The target was bacterial chloramphenicol phosphotransferase.

Target sequence: MSGRLILVHGASSAGKSTLCRAAQRVLPAPFLYHSPDLYFRDALPPGWRDLRDGFFAAFHRTYRVFSEQGVDVISDYIIESPEAFAELTSELEGIDVFWVGLHTPLEMLEQRERARGDRPVGDARRDLETVHTFRAYDLDLDGTPPPDVNAHLLAESWQRRTGAQT

Starting nanobody, numbered sequentially along the chain: QVQLQESGGGLVQAGGSLRLSCAASGSISRLTSIDWDRQAPGKQRELVATIYNYVPPRYADSVKGRFTISRDNAKNTVYLQMNSLKPEDTAVYYCNAYERFVDGYFEDYWGQGTQVTVSS

In silico complex, binder last:
Amino acid sequence: MSGRLILVHGASSAGKSTLCRAAQRVLPAPFLYHSPDLYFRDALPPGWRDLRDGFFAAFHRTYRVFSEQGVDVISDYIIESPEAFAELTSELEGIDVFWVGLHTPLEMLEQRERARGDRPVGDARRDLETVHTFRAYDLDLDGTPPPDVNAHLLAESWQRRTGAQT
Amino acid sequence: QVQLQESGGGLVQAGGSLRLSCAASGSISRLTSIDWDRQAPGKQRELVATIYNYVPPRYADSVKGRFTISRDNAKNTVYLQMNSLKPEDTAVYYCNAYERFVDGYFEDYWGQGTQVTVSS
Repeated sequence: MSGRLILVHGASSAGKSTLCRAAQRVLPAPFLYHSPDLYFRDALPPGWRDLRDGFFAAFHRTYRVFSEQGVDVISDYIIESPEAFAELTSELEGIDVFWVGLHTPLEMLEQRERARGDRPVGDARRDLETVHTFRAYDLDLDGTPPPDVNAHLLAESWQRRTGAQT
Repeated sequence: QVQLQESGGGLVQAGGSLRLSCAASGSISRLTSIDWDRQAPGKQRELVATIYNYVPPRYADSVKGRFTISRDNAKNTVYLQMNSLKPEDTAVYYCNAYERFVDGYFEDYWGQGTQVTVSS
């Protein structure tokens, strides 16, 4: 049984990781949270900049490795370029992928950036010019409701798509 | 580590033009954005222009229509073409590079600056 992938996509500060974590609690099967952010948060070495290209190339392949071993994955990602989109979709070929777009209004994104205070403002505005242009999503979510509301909407849509409720 | 070196500053008469260059020690195609900032005597540093890989550049209102930011990835260089210069454009101009790796993890690099003086 091949592992399935739920991919949550949206701009910086959209609430993607929070949604993934909330969805883990309500999905009808265990989904491993797997995201590039985990490595940067917990595994960042000195000189990591020189590892960037190799890291993302390797990371994209991990979706296939988990799928081949029957591990269901939920992941969040920001696709920044047509080249990154092409590489990712090549590695996802043959995997059952449920694409979820998280659409958070710019004003809310910028409020969250300012509230964090630990990074430059402007990432979300830049992201919104590209992030939702690469493909249609299987589910489009409004990012303004609380994460637990969106997690239930995601889980319900997942179940209808896969027939898992039966 | 990315090192940035600005050049092309100098003295110019009002209405004149200058072209600033920012040479990077490594690939600029990996950077998220490259800015030109400026600081006039006694004033705070202000953003002038930003160039990105995949979206249109942005400009401060005070320079729109007069300044153009551009890049040459093969030369790892960003340019600021400054036309119709005014005395209020007098400042030290800094190149700043921003590289985001994931949400919350980034690097920020600054050049030493180049002086632009616009005389009446």

Every structure and binding outcome here was a prediction from modeling, and none was measured.

## Candidate 1

The binder was mutated from tyrosine 54 to tryptophan and aspartate 103 to threonine. Tyr54, in CDR2, had touched the target's Ser81 and Pro82 and hydrogen-bonded to Glu83; Asp103, in CDR3, had engaged Ser12 and Arg119. Under these mutations, predicted binding was worse. No reliable pose emerged, although removing the charge that paired with Arg119 was a plausible cause.

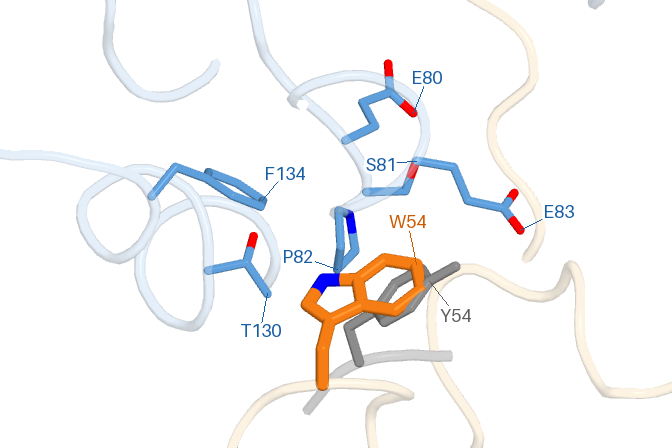
Tyrosine 54 to tryptophan near target Ser81, Pro82 and Glu83, with the old side chain gray, the new orange and the target blue. Here and below, any dashes link polar atoms that lie close in one sampled model; the discussion ignores those that don't recur across predictions.

## Candidate 2

The mutations were arginine 58 to tyrosine and glycine 104 to tyrosine. Arg58 had lain against the target's Arg125 and paired with Glu129, while Gly104 grazed Arg116 and Arg119. Once both were introduced, the nanobody became a weaker binder in the model. Its placement was uncertain; a lost salt bridge or crowding at 104 could have been responsible.

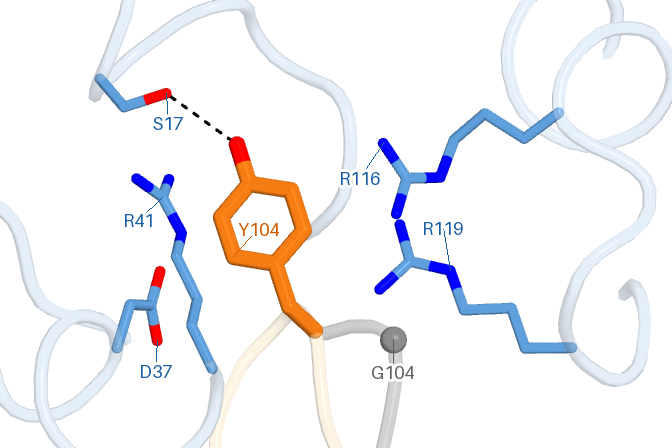
Glycine 104 to tyrosine near target Asp37, Arg116 and Arg119.

## Candidate 3

Aspartate 103 to glutamate accompanied aspartate 108 to leucine. Asp103 had bonded to the target's Ser12 and Arg119; Asp108 had no steady partner. According to the prediction, the pair made the binder better at holding the target, and it became the incumbent.

Glu103 formed salt bridges with target Lys16, Arg116 and Arg119 and hydrogen-bonded to the Ser13 backbone. Its extra methylene probably carried the charge deeper into this basic site, outweighing nearby Asp37 and the loss of binder Arg58's salt bridge. Leu108 only brushed target Pro120, but its share was not isolated.

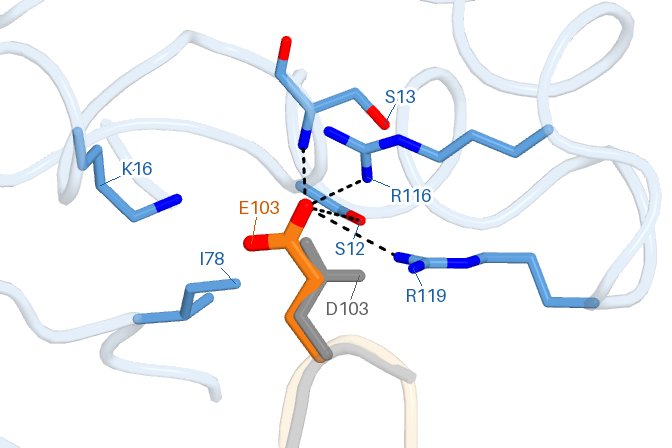
Aspartate 103 to glutamate among target Ser13, Lys16, Arg116 and Arg119.

## Candidate 4

This candidate combined tyrosine 52 to proline, proline 56 to serine and valine 102 to methionine. Tyr52 had rested on the target's Arg126, Pro56 had skimmed Glu129, and Val102 had touched Pro36, Asp37, Phe40 and Phe56. The combination was a predicted gain for binding and was carried forward.

The new residues kept similar partners, though Met102 lacked the Phe56 contact. Elsewhere, binder Tyr98 reached target Arg126, and binder Tyr105 bonded to the backbone of Phe40 and Arg41, suggesting that the loops had settled differently.

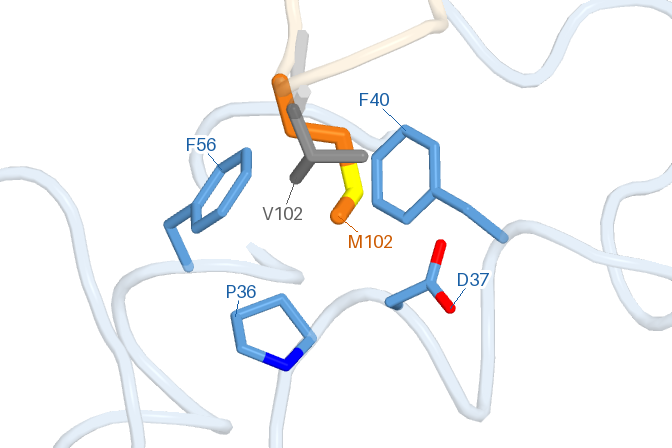
Valine 102 to methionine beside target Pro36, Asp37, Phe40 and Phe56.

## Candidate 5

Tyrosine 98 to tryptophan came with glycine 104 to serine. Tyr98 had contacted the target's Pro120 and Arg126 and hydrogen-bonded to Asp123; Gly104 had just reached Arg119. In this variant, the modeled association was far weaker than in the incumbent. No dependable pose was found, but the bulkier indole may have been unable to replace the tyrosine's hydrogen bond.

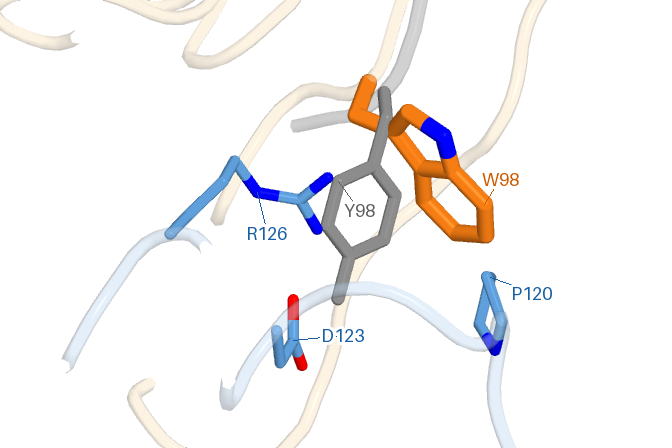
Tyrosine 98 to tryptophan, overlaid on the incumbent's pose, near target Pro120, Asp123 and Arg126.

## Candidate 6

Two CDR2 neighbors changed, valine 55 to histidine and serine 56 to tyrosine. Val55 had leaned on the target's Glu129, which Ser56 scarcely touched. The predicted direction for binding was downward. His55 hydrogen-bonded to Glu129 and the Arg126 backbone, whereas Tyr56 found no stable partner. The added bonds did not explain the decline; the large ring at 56 may have suited the loop poorly.

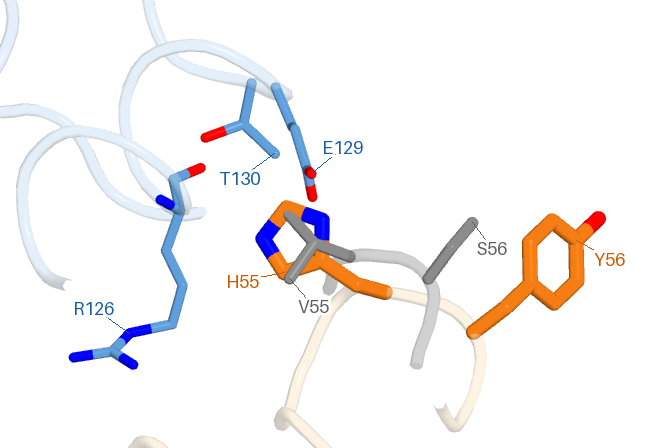
Valine 55 to histidine and serine 56 to tyrosine near target Arg126, Glu129 and Thr130.

## Candidate 7

The mutations were arginine 100 to threonine and tyrosine 109 to phenylalanine. Arg100 had formed salt bridges with the target's Glu80, Asp123 and Asp127, and Tyr109 had hydrogen-bonded to Arg49. Under these mutations, computed binding was far worse. The complex could not be placed reliably, perhaps because the acidic cluster had lost its countercharge and Arg49 its hydroxyl partner.

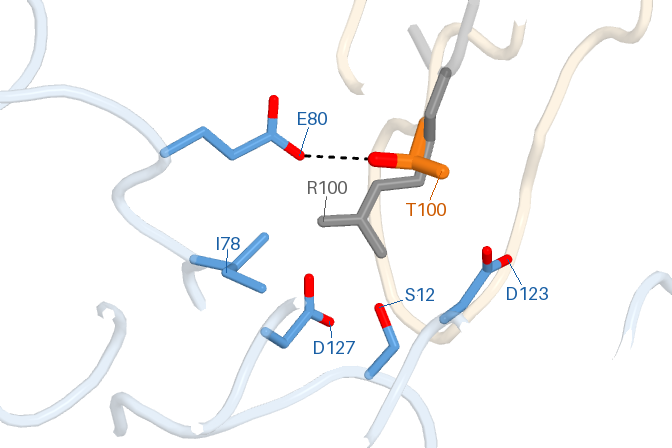
Arginine 100 to threonine facing target Glu80, Asp123 and Asp127.

## Candidate 8

Tyrosine 54 to glutamine joined methionine 102 to leucine. Tyr54 had met the target's Ser81, Pro82 and Glu83, and Met102 its Pro36, Asp37 and Phe40. Once these were introduced, predicted binding was neither appreciably tighter nor weaker, and the incumbent stayed. Gln54 retained only Ser81, Leu102 preserved methionine's contacts, and binder Phe101 regained target Phe40. Both positions appeared tolerant, unless their effects canceled.

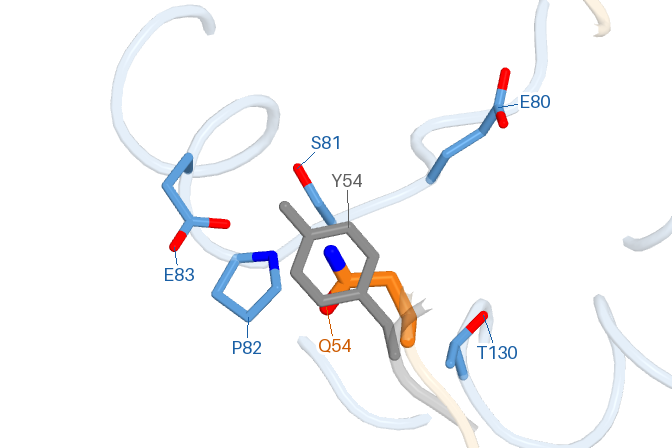
Tyrosine 54 to glutamine near target Ser81, Pro82 and Glu83.

## Candidate 9

Valine 55 to glutamine was paired with glycine 104 to threonine. Val55 had touched the target's Glu129, and Gly104 had grazed Arg119. According to the prediction, the binder held the target better, making this the new incumbent.

Gln55 hydrogen-bonded to target Thr130 and the Arg126 backbone, Thr104 bonded to Asp37, and binder Ser56 now bonded to Glu129. Polar groups of modest size seemed to suit both polar surfaces, although neither mutation could be credited alone.

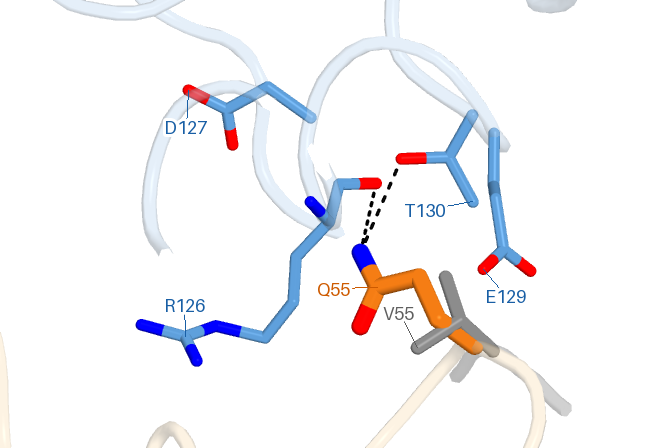
Valine 55 to glutamine beside target Arg126, Glu129 and Thr130.

## Candidate 10

CDR3 received glutamate 103 to glutamine, threonine 104 to proline and phenylalanine 106 to alanine. Glu103 had paired with the target's Lys16 and Arg116, Thr104 had bonded to Asp37, and Phe106 had covered Arg119 and Pro120. Together they were a large predicted loss for binding. No trustworthy pose resulted, plausibly because a charge, hydrogen-bond donors and an aromatic surface disappeared at once.

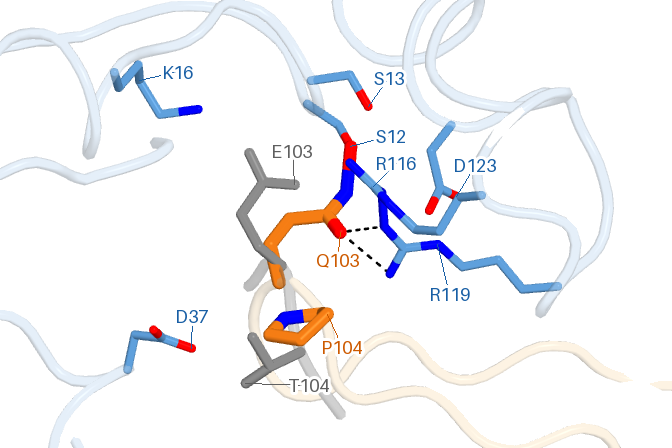
Glutamate 103 to glutamine and threonine 104 to proline near target Lys16, Asp37 and Arg116.

## Candidate 11

The mutations were serine 33 to asparagine, tyrosine 98 to phenylalanine and tyrosine 109 to leucine. Ser33, in CDR1, had brushed the target's Arg126, while the tyrosines had hydrogen-bonded to Asp123 and Arg49, respectively. In this variant, the predicted association was much weaker than in the incumbent. The pose was unresolved, but losing both hydroxyls offered a likely explanation.

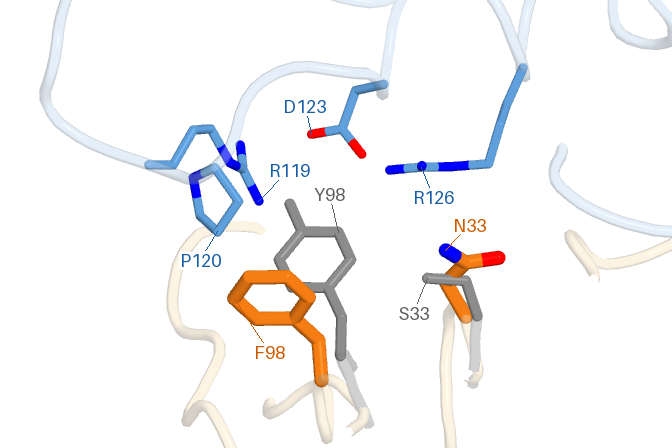
Tyrosine 98 to phenylalanine and serine 33 to asparagine, overlaid on the incumbent's pose, near target Asp123 and Arg126.

## Candidate 12

Serine 27 to glutamate accompanied tyrosine 105 to glycine. Ser27 had lacked a steady contact, whereas Tyr105 had nestled against the target's Phe40, Leu44 and Trp48. Predicted binding moved sharply downward. Glu27 made a backbone bond to target Arg49, but Gly105 merely skimmed Asp37 and Phe40, and binder Tyr54 lost its contacts. Uncovering the hydrophobic patch was probably the main cost.

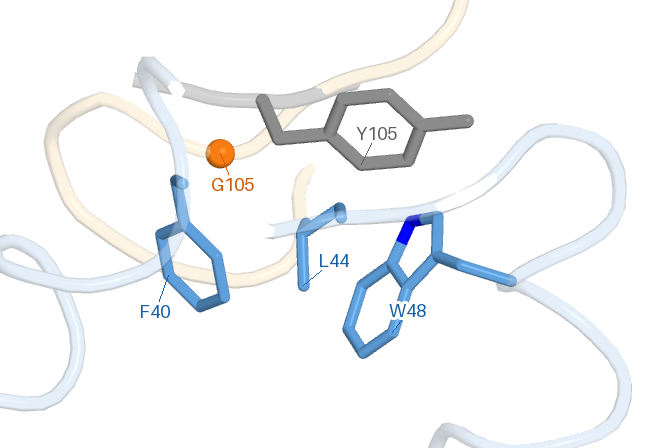
Tyrosine 105 to glycine beside target Phe40, Leu44 and Trp48.

## Candidate 13

Glutamate 99 to aspartate came with arginine 100 to tyrosine. Glu99 had bridged the target's Arg49 and Arg52, and Arg100 its Glu80, Asp123 and Asp127. Under these mutations, modeled binding was far worse. No convincing pose was obtained; aspartate may have fallen short, and tyrosine offered the acids no positive charge.

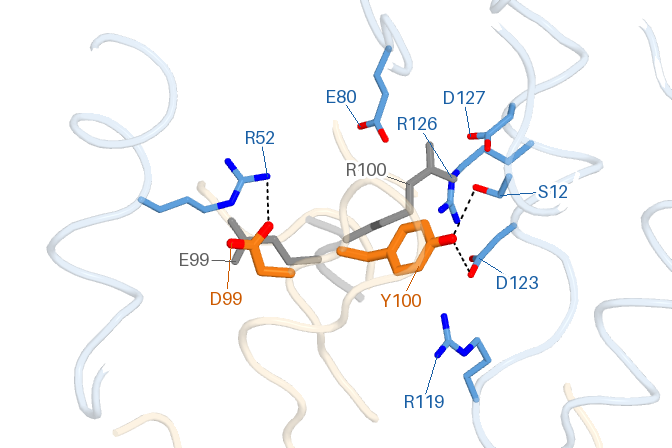
Arginine 100 to tyrosine and glutamate 99 to aspartate near target Arg52, Glu80, Asp123 and Asp127.

## Candidate 14

The mutations were serine 56 to tyrosine and arginine 100 to lysine. Ser56 had hydrogen-bonded to the target's Glu129, and Arg100 had occupied the acidic cluster. Once both were introduced, the nanobody became a much weaker predicted binder, without a settled pose. Lysine kept the charge but lacked the broad guanidinium that can engage several carboxylates. Tyr56, also present in candidate 6, was an equally possible cause.

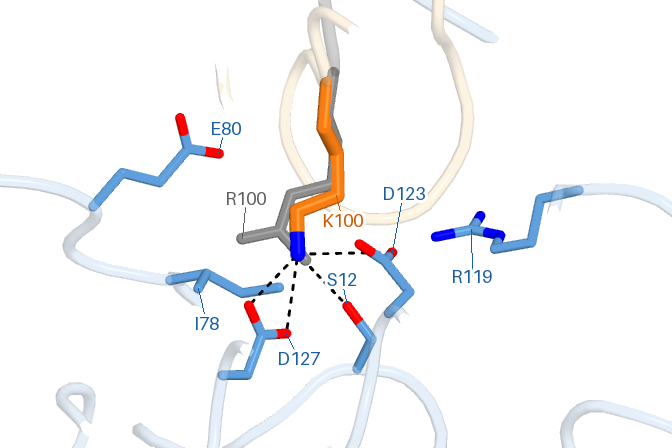
Arginine 100 to lysine facing target Glu80, Asp123 and Asp127.

## Candidate 15

Arginine 58 to isoleucine joined glutamate 103 to phenylalanine. Arg58 had lain against the target's Arg125, and Glu103 had engaged Ser12, Ser13, Lys16 and Arg116. According to the prediction, the binder became far worse at holding the target. Ile58 made no lasting contact, Phe103 lay against target Pro36, Asp37, Asp76, Tyr77 and Ile78, and binder Pro52 and Tyr54 lost packing. The ring's contacts apparently could not replace the salt bridges.

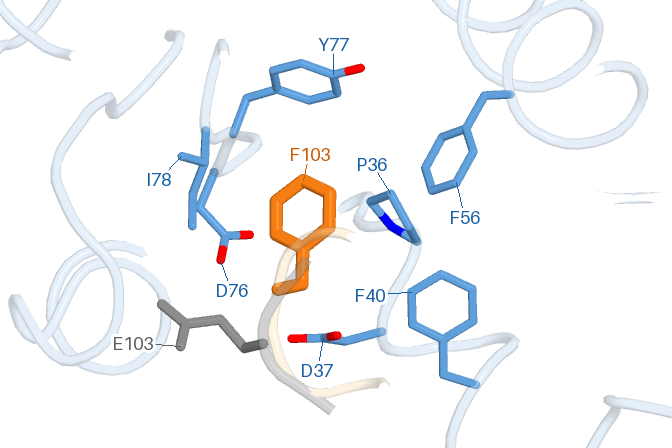
Glutamate 103 to phenylalanine among target Pro36, Asp37, Tyr77 and Ile78.

## Candidate 16

Glutamate 99 to glutamine was combined with arginine 100 to histidine. The old residues had paired with the target's Arg49 and Arg52 and with its acidic cluster, respectively. The change was a large computed loss for binding. The model gave no secure placement, consistent with largely neutral side chains being unable to sustain either set of salt bridges.

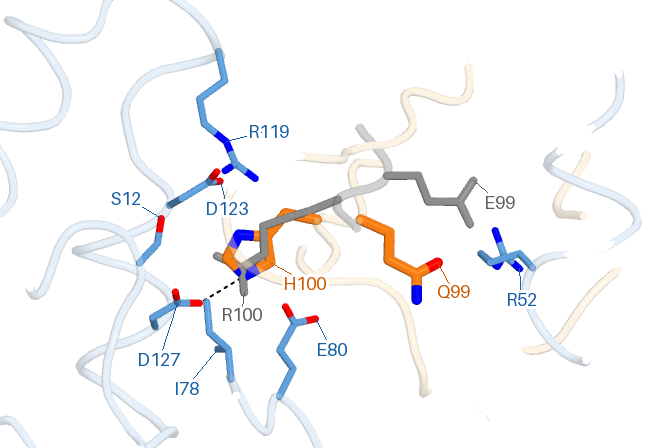
Arginine 100 to histidine and glutamate 99 to glutamine near target Arg52, Glu80, Asp123 and Asp127.

## Candidate 17

The mutations were serine 56 to alanine, glutamate 99 to arginine and phenylalanine 106 to tyrosine. Ser56 had bonded to the target's Glu129, Glu99 to Arg49 and Arg52, and Phe106 had rested on Arg119 and Pro120. In this variant, the predicted association was far weaker than in the incumbent. The pose remained uncertain, though repulsion between Arg99 and the target's arginines was a reasonable suspect.

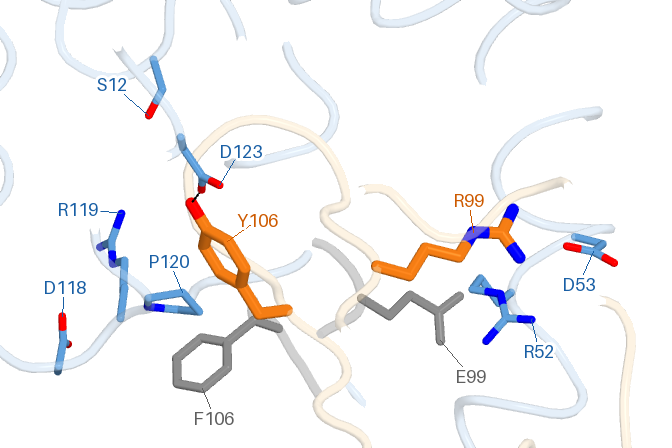
Phenylalanine 106 to tyrosine and glutamate 99 to arginine near target Arg52, Arg119 and Pro120.

## The resulting design

Candidate 9, which also carried the mutations of candidates 3 and 4, was the best overall. It was predicted to bind far better than the starting nanobody, with moderate confidence in its modeled interface.

Final sequence: QVQLQESGGGLVQAGGSLRLSCAASGSISRLTSIDWDRQAPGKQRELVATIPNYQSPRYADSVKGRFTISRDNAKNTVYLQMNSLKPEDTAVYYCNAYERFMETYFELYWGQGTQVTVSS

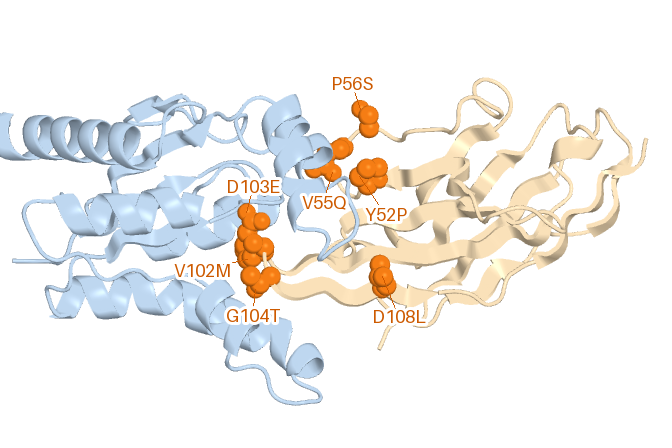
The final complex, with the target pale blue, the binder pale orange and the changed side chains as orange spheres.

The predictions favored a CDR3 with charges matched to the target: binder Glu99 for Arg49 and Arg52, Arg100 for Glu80, Asp123 and Asp127, and Glu103 for Lys16 and Arg116. Hydrophobic side chains at binder positions 101, 102 and 105 covered the patch around target Phe40, with methionine or leucine acceptable at 102, while Phe106 covered Pro120. Binder Tyr98, Thr104 and Tyr109 supplied hydrogen bonds to Asp123, Asp37 and Arg49, and in CDR2, Gln55 and Ser56 suited the target helix bearing Arg126, Glu129 and Thr130.

Because mutations always came in groups, each preference remained an inference. The predictions argued against removing the matched charges, shortening the side chains that carried them, replacing the tyrosines at 98, 105 and 109, or placing a bulky ring at 56 or 104.